# Designing a minibinder against fructose-bisphosphate aldolase

The target is fructose-bisphosphate aldolase from the TACK group: MIRLKKILKEGKTIIVPIDHPIEGYFRELEEPRRIVQEIIDGGADGVLLRRGSLAKTYDLVAGRLAIVYRISGATFTSGDMGDQRLTSSVEESVRYDADAIAYTVYVAHPKENDMYEVFSRLVEEAEYYGLPVIGEVLVWENAKVDAFEYLRIGVRTLGEEGAAIVKSGFPSDFSLYRDLVRYSIVPVIAAGGPKMDSPRKVLEFVKAVMDAGAVGTCIGRNVWQQESPSKMIRAMKRIVRGGASVDEAMSELL

The starting binder is: SSEEDEKILLLELETDARMLRRQIPLYSVEESLEELKKLEKKFGKLPKYKDIGKKVLKKIKEKAKQ

In silico complex, binder last:
């Protein structure tokens, strides 16, 4: 599939999401053209974004970054971020020249099966257009059971339902990351989390997820909240593509 | 102005708190409490918004102890 090769170059990828503003205030995302230029300058493979940000940046992205079009969402102000709904369609994604679409399922949410049903229908429709689907799995915040087991099962479930790539949350325990990736039947990319204390910790995280068998990253805050997002992306590329140590990658931040 | 700067910091801290709340199921109890302490310290720098800070942090504290 040609679109998938634009995303997984030599089996690896760095995607930077900027779809966060429906979840809260992010000063670094007030001007999407500025952050998209940083993503380009850093040499990322793709950007993950919504309709409005794509419309503001299409001239920058075209021919430079793979477009991962976010077609699921829930708002902070709704009070239930786990109630993921469609925000667009496969047909609109194709009209916008998306290279992939992204859809999120919250495992252990009361509507988990509704989200899987929508995901399965999206995959069927997207296959008609040759459009890869990136399934994102997160654990619902009110889960009362072993979140790692639910995450691991959700990763496999999205693969069984036809995700081309799974974007997954990652626990801090490295052995659990390896087990999660091993149980997946499709490539896994790491989602980000809260902002980390230092650029070195970001690179340590990237190294750890690659060592666990991930094929890349889909990290937002820990990229665009850096002093230089482009330098952070270059440092991440040293690890993801070059197998560099954290110390070697840190040289890109100087 | 300093009042505008403090309001912006409040909005950023409220966002940080929401993002932490979503990550707590994947953290150990120790990691959750460490992140909670960092947020408490940051909210402590905004005494005008103490009541908002207490409310936000209380929800996270309850989850971090699970």
């Amino acid at each position: 599939m040609i679109r998938l090769k634009k995303i997984l170059k030599e089996g690896k990828t760095i995607i930077v999401p900027i779809d966060h503003p429906i979840e809260g205030y992010f000063r670094e995302l007030e001007e999407p053209r500025r952050i998209v230029q940083e993503i380009i300058d850093g040499g990322a493979d793709g950007v993950l974004l919504r309709r409005g940000s794509l419309a503001k940046t299409y001239d920058l992205v075209a021919g430079r970054l793979a477009i991962v079009y976010r077609i699921s969402g829930a708002t902070f102000t709704s009070g239930d971020m786990g109630d993921q709904r469609l925000t667009s369609s496969v047909e609109e994604s194709v009209r916008y020249d998306a290279d992939a679409i992204a859809y999120t399922v919250y495992v252990a949410h009361p509507k988990e099966n509704d989200m899987y049903e929508v995901f399965s229908r999206l995959v069927e429709e997207a296959e008609y257009y040759g459009l890869p689907v990136i399934g994102e799995v997160l654990v619902w915040e009110n889960a009362k059971v072993d979140a790692f087991e639910y995450l691991r099962i959700g990763v496999r479930t999205l693969g069984e339902e036809g995700a081309a790539i799974v974007k997954s949350g990652f626990p801090s325990d490295f052995s659990l990351y390896r087990d999660l990736v091993r149980y997946s039947i499709v490539p896994v990319i790491a989602a980000g989390g809260p902002k980390m204390d230092s650029p070195r910790k970001v690179l340590e995280f990237v190294k750890a997820v690659m060592d666990a068998g991930a094929v890349g990253t889909c990290i937002g805050r820990n990229v665009w909240q850096q002093e230089s997002p482009s330098k952070m992306i270059r440092a991440m590329k040293r690890i993801v593509r070059g197998g560099a140590s954290v110390d070697e990658a840190m040289s890109e931040l100087l | 102005s300093s009042e505008e700067d403090e309001k912006i910091l409040l909005l950023e801290l409220e966002t940080d708190a929401r993002m932490l709340r979503r990550q707590i199921p994947l953290y150990s109890v120790e990691e959750s409490l460490e992140e909670l302490k960092k947020l408490e310290k940051k909210f402590g720098k905004l005494p005008k918004y103490k009541d908002i800070g207490k409310k936000v942090l209380k929800k996270i504290k309850e989850k971090a102890k699970q």

Every structure and outcome here is computed, with designs judged by a score for the predicted interface rather than by experiment.

## The end of helix 1 and the turn into helix 2

The first design, Q23->W, is predicted to be neutral. Near the end of the binder's first helix, Q23 rests against target P194. Tryptophan reaches further, covering target L138, G169 and the stretch from A191 to P194. Glycines leave backbone exposed for a flat ring to lie on, but the broader contact brings no clear gain here, and the starting sequence remains the running best.

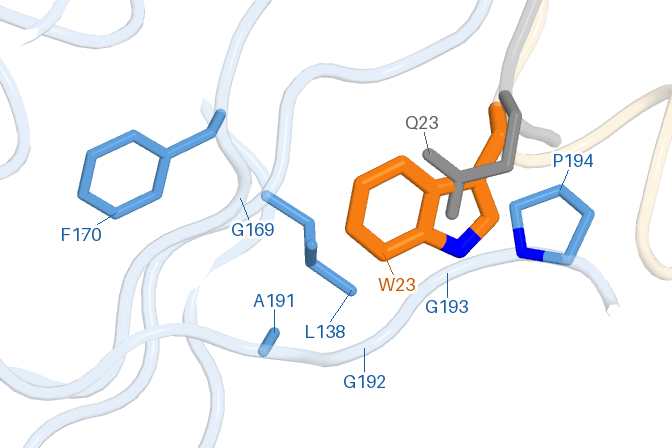
Q23->W beside target L138, G169, F170 and A191 to P194, with the old side chain in gray, the new one in orange and target residues in blue. Throughout, dashed lines are the polar contacts of just the one model drawn; only those that persist from model to model count as bonds in the text.

E31->Q also leaves the score about where it was. Binder E31, in helix 2, hydrogen bonds to target S172, while glutamine makes no lasting contact. The backbone of binder L26 gains a hydrogen bond with S172, which may compensate. The replacement is not kept.

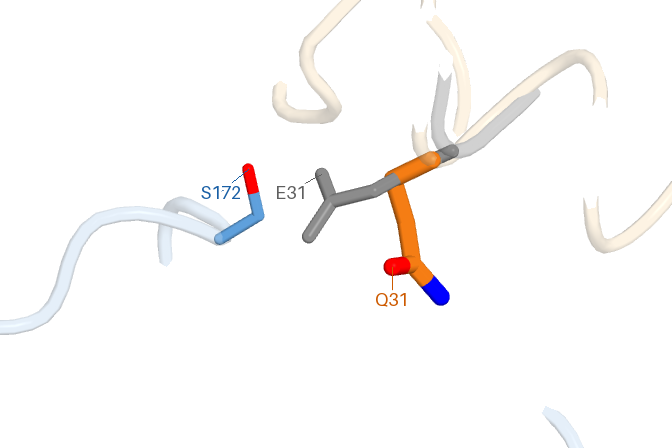
E31->Q next to target S172.

D5->E/M19->E/R21->I is superior by the score. All three lie in helix 1, where position 5 has no stable target contact before or after. M19 only grazes the target, whereas E19 settles against target P194 and places a negative charge near target R221. I21 still leans on target E141 but gives up arginine's salt bridge. Elsewhere, binder I8 meets target Y25 and binder T15 meets target G24. A better seated helix may explain the gain, though no single replacement can take the credit. This becomes the running best.

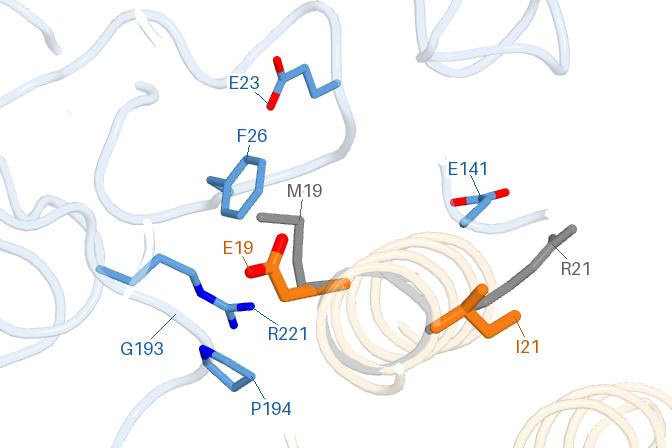
M19->E and R21->I among target E23, F26, E141, P194 and R221.

With I21->V/R22->H/Q66->L, predicted affinity is much lower. V21 still touches target E141. Binder R22 had a salt bridge to target E23 and a hydrogen bond to target Y106, while the shorter, mostly uncharged histidine lies against target W140 instead. At the binder's C-terminus, L66 loses glutamine's contact with target K144. The whole pose shifts, and binder T15 loses its hydrogen bond to the backbone of target Y25, so the damage extends beyond the replaced residues.

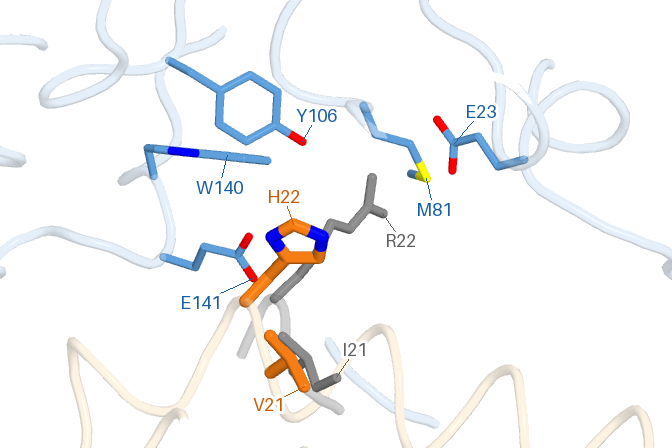
R22->H and I21->V near target E23, M81, Y106, W140 and E141.

Y27->L is disfavored by the calculation. In the loop after helix 1, tyrosine only brushes target P194 and leucine only brushes target S172, which does little to explain the drop. Further away, binder E12 and T15 lose contacts with target G24 and Y25, and E12 comes close to the like-charged target E28. The loop may influence how the helix sits.

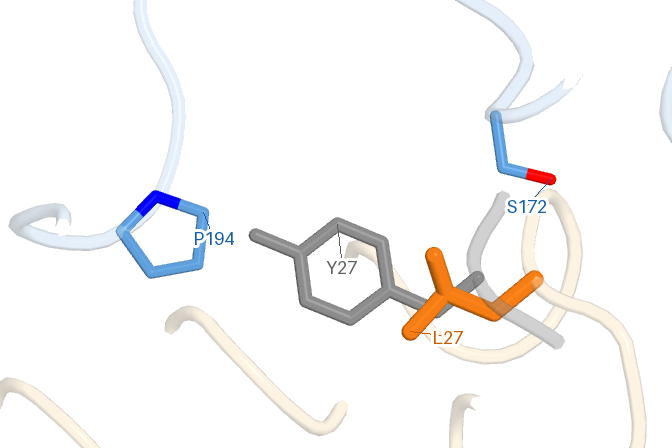
Y27->L with target S172 and P194.

## The middle of helix 1 and its surroundings

The modelled interaction gets far weaker with E14->I/E19->K/R22->H/K59->Q. No reliable pose emerges, so only the old contacts can be described. Binder E14 skimmed target F76, E19 lay on target P194, R22 bonded to target E23 and Y106, and K59, in helix 3, hydrogen bonded to target N142. Putting lysine near the positive target R221 is one plausible cause among several.

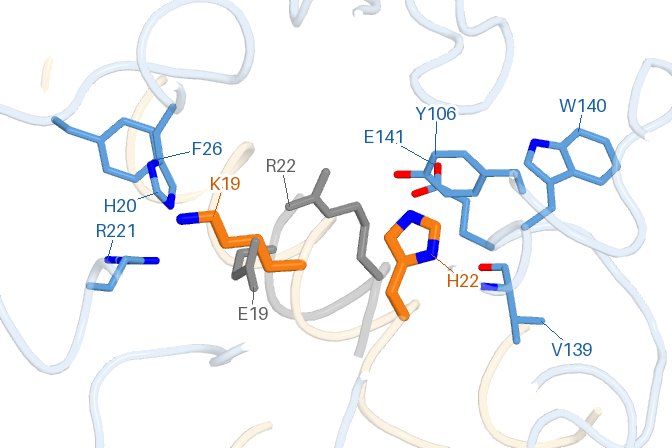
R22->H and E19->K laid onto the earlier design's pose, near target F26, Y106, W140, E141 and R221.

R18->K makes no real difference to predicted affinity. Both side chains rest their long stems on target F76, and lysine adds a hydrogen bond to its backbone. Binder R22 meanwhile loses its bonds to target E23 and Y106, a hint that these are dispensable. The running best is unchanged.

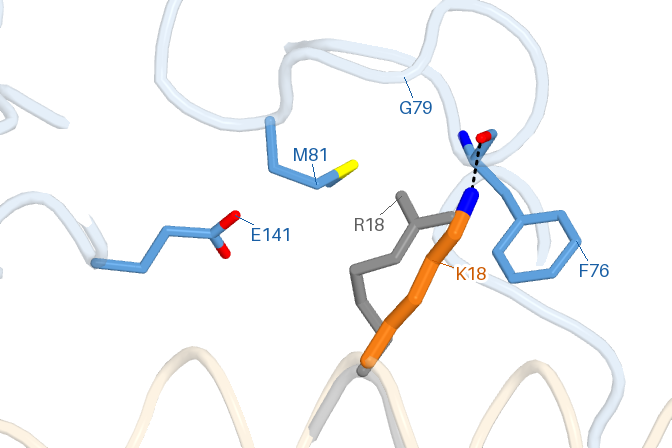
R18->K beside target F76, G79, M81 and E141.

Q23->W, now in the binder carrying E5, E19 and I21, is predicted to be beneficial. Glutamine again touches only target P194, while tryptophan spreads over target L138, G169 and G192 to P194. These contacts closely resemble those in the first design, so they do not explain the different outcome. The earlier replacements may position the helix to profit from the ring. W23 joins the running best.

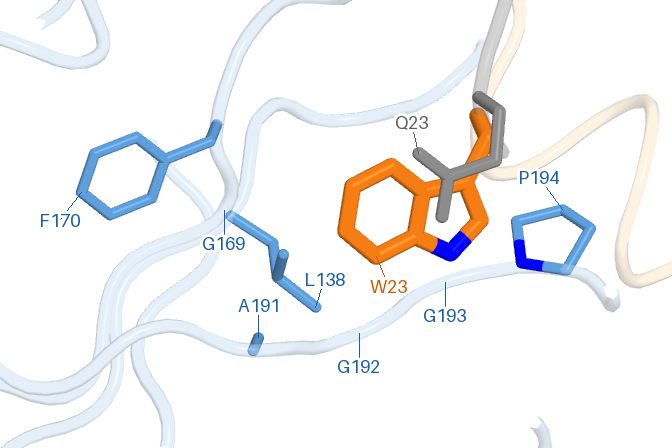
Q23->W against target L138, G169, F170 and A191 to P194.

Repeating R18->K alongside W23 is neutral by the score. Here arginine contacts target F76 and M81 and hydrogen bonds to the F76 backbone, while lysine keeps only the packing on F76. Binder E19 gains a salt bridge with target R221, perhaps balancing the loss. R18 stays for now.

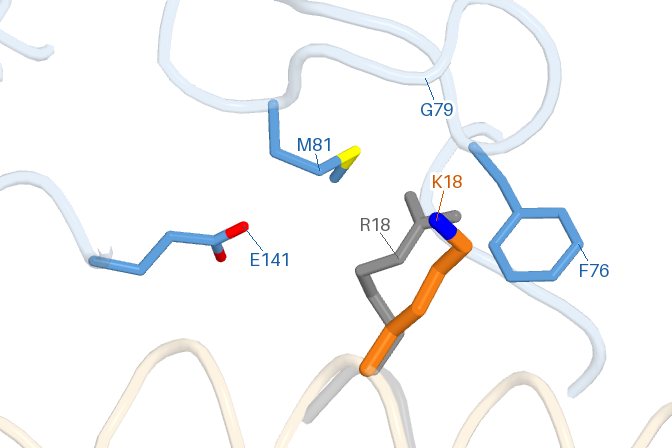
R18->K with target F76, G79, M81 and E141.

E14->L/K59->R/Q66->F is inferior by the score. Each replacement forfeits a contact: binder E14 with target F76, K59 with target N142, and Q66 with target K144. None of the new side chains finds a steady partner, and a new salt bridge from binder K63 to target E141 evidently does not make up the difference. Extra hydrophobicity probably offers little where it meets no target surface.

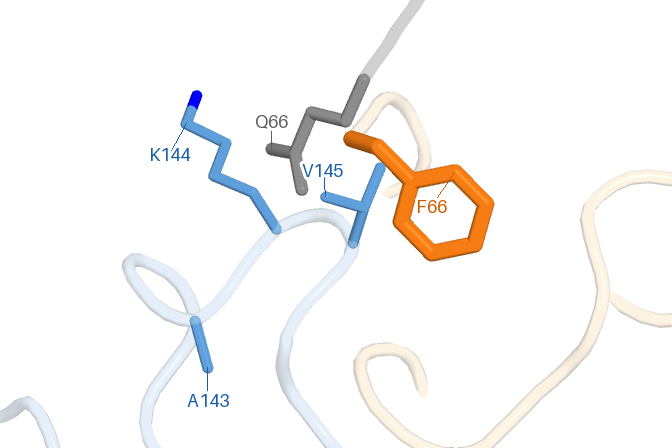
Q66->F near target A143, K144 and V145.

Predicted affinity is lower for E19->N. Both residues make only glancing contact with target P194 and R221, so packing says little about why. Asparagine is shorter and uncharged, and it likely gives up a longer-range attraction to R221.

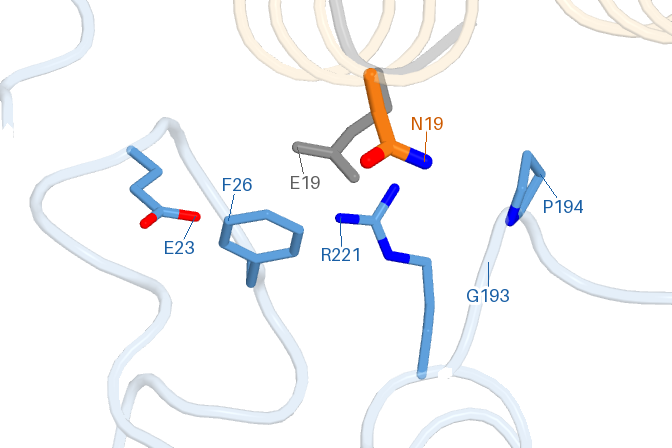
E19->N among target E23, F26, G193, P194 and R221.

R22->V/S28->I/Q66->L is strongly disfavored by the calculation, and the binder cannot be placed with confidence. Previously, binder R22 bonded to target E23 and Y106, loop residue S28 grazed target S172, and Q66 touched target K144. Three polar residues become hydrophobic at once. Branched side chains might also strain the helix and turn, but the causes cannot be separated.

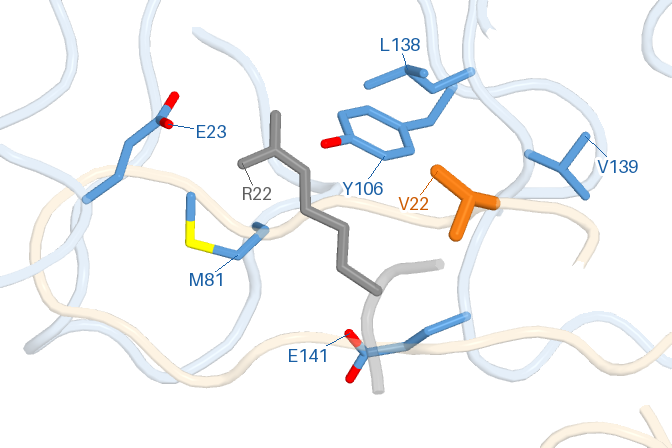
R22->V laid onto the earlier design's pose, near target E23, M81, Y106, V139 and E141.

## The hydrophobic patch, helix 2 and nearby charges

L26->Y is predicted to be neutral. At the tip of helix 1, leucine nestles among target A147, L151, G169 and F170. Tyrosine keeps much of this, trades A147 for target V139 and P171, and hydrogen bonds to the V139 backbone. Both retain the backbone hydrogen bond with target S172. The patch seems to accept either large nonpolar group, and L26 stays.

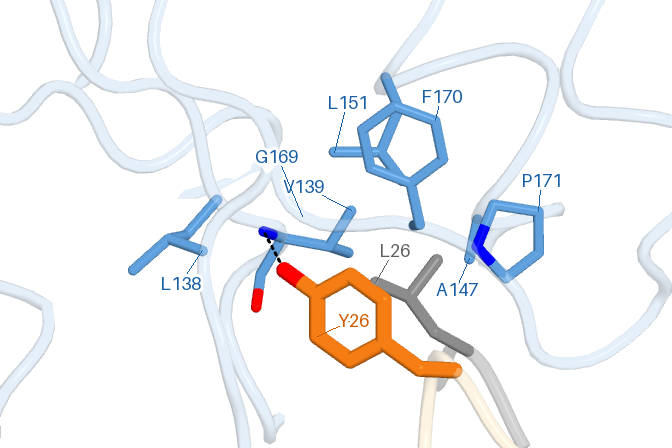
L26->Y among target V139, A147, L151, G169, F170 and P171.

The modelled interaction gets stronger with R18->K/Y27->L/E31->D/K38->I. K18 keeps its contact with target F76, L27 lightly touches target F170, S172 and P194, and D31 preserves the hydrogen bond to S172. In helix 2, I38 still lies against target D197, without lysine's salt bridge. Binder E19 pairs with target R221, W23 reaches target F170, and R22 exchanges its polar bonds for contact with target M81. On their own in earlier backgrounds, R18->K was neutral and Y27->L deleterious, so the gain may come from the helix 2 replacements or from the combination. All four enter the running best.

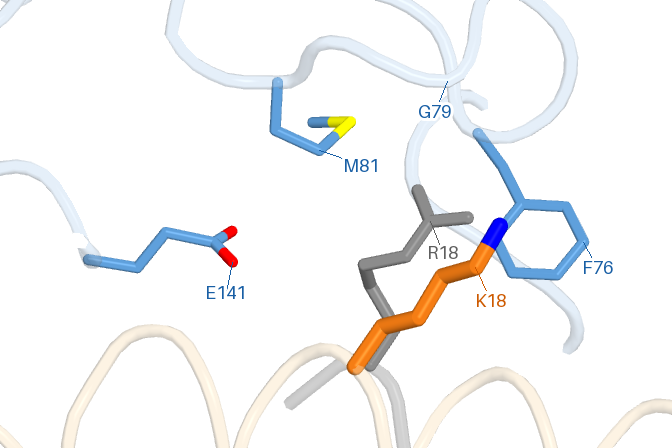
R18->K near target F76, G79, M81 and E141.

E4->K/E35->N/I52->V is predicted to be deleterious. Binder positions 4 and 52 have no steady target contact in either form. In helix 2, E35 packs against target P194, whereas the shorter asparagine only skims P194 and K195. Binder E19 also loses its salt bridge to target R221 and sits near the like-charged target E23, which may contribute to the decline.

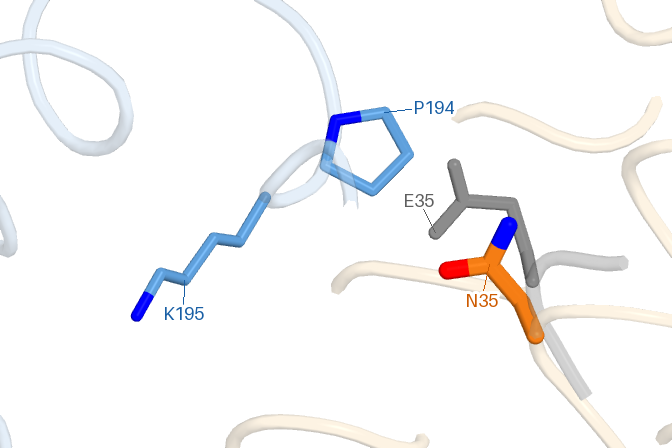
E35->N beside target P194 and K195.

L11->V/E12->D/L26->N/I38->L is far inferior by the score. V11 still touches target Y25, and L38 still touches target D197. D12 keeps the salt bridge to target R27 but no longer packs on Y25, and binder I8 loses Y25 too. N26 hydrogen bonds to the backbone of target F170 but abandons target V139, A147 and L151, along with the backbone bond to S172. A small polar residue in this hydrophobic patch is a likely culprit, although the looser hold on Y25 could also matter.

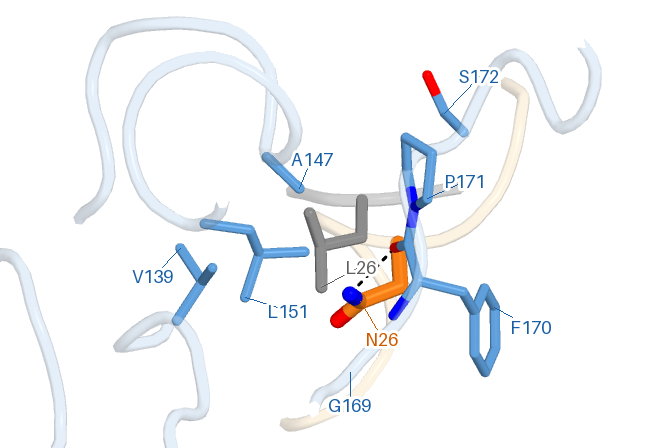
N26 replacing L26 near target V139, A147, L151, F170 and S172.

Predicted affinity holds about level with R22->G/E35->N/K42->E. Glycine gives up arginine's contact with target M81 and only grazes target V139 and E141. N35 maintains the packing on target P194. Binder position 42, previously without a steady contact, forms a salt bridge to target K195, and binder K18 gains one to target E141. These may offset the loss, and they suggest that arginine at 22 is not essential in this setting. The replacements are not kept.

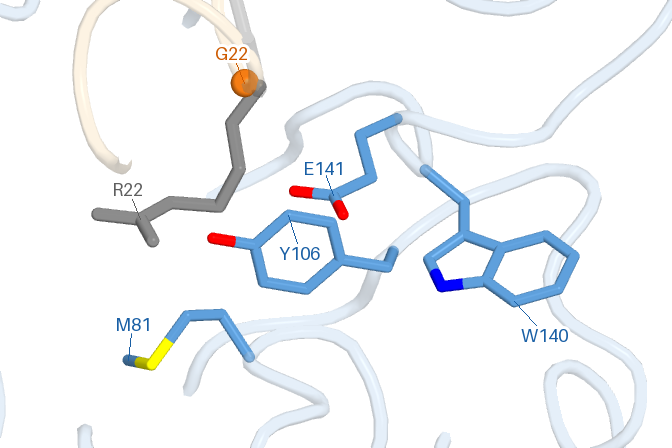
R22->G with target M81, Y106, W140 and E141.

## What this target wants from a binder

The best design overall carries D5->E/R18->K/M19->E/R21->I/Q23->W/Y27->L/E31->D/K38->I. It is far superior to the start by the score, and its interface is predicted with confidence.

Its sequence is: SSEEEEKILLLELETDAKELIRWIPLLSVEDSLEELKILEKKFGKLPKYKDIGKKVLKKIKEKAKQ

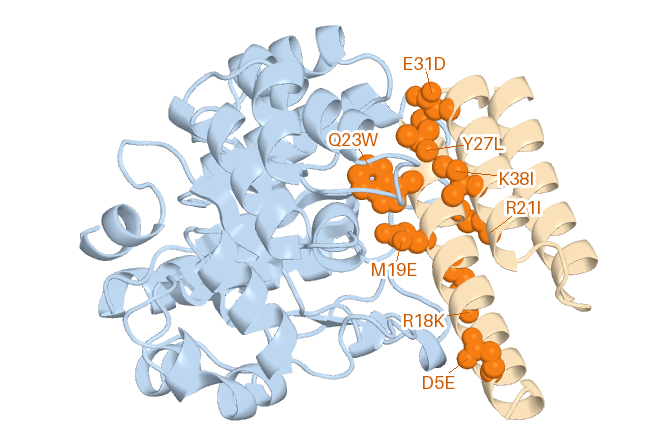
The final complex, with the target in pale blue, the binder in pale orange and side chains that differ from the start as orange spheres.

The predictions favor an interface carried mainly by helix 1. At its far end, they favor tryptophan at binder position 23, lying across target L138, G169, F170, G193 and P194, once the rest of the helix suits it. Position 26 takes a large nonpolar side chain, leucine or tyrosine, against target V139, L151 and F170.

Earlier in the helix, the best model has binder I8, L11, E12 and T15 gathered around target Y25, with E5 and E12 pairing with target R27. Binder D16 and E19 face target R221, and the calculation prefers glutamate to asparagine at 19. Either arginine or lysine serves at 18, against target F76. Helix 2 adds support through binder D31 at target S172, E35 at target P194 and I38 at target D197.

The calculations argue against losing the negative charge at 19, placing a small polar residue at 26, loosening the contact with target Y25, or making peripheral positions such as 14 and 66 hydrophobic. Histidine and valine at 22 appear only in much weaker predicted designs, yet glycine is tolerated in another. Many of these warnings rest on grouped replacements, and positions 23 and 27 show that a replacement's predicted value needs checking again when its neighbors change.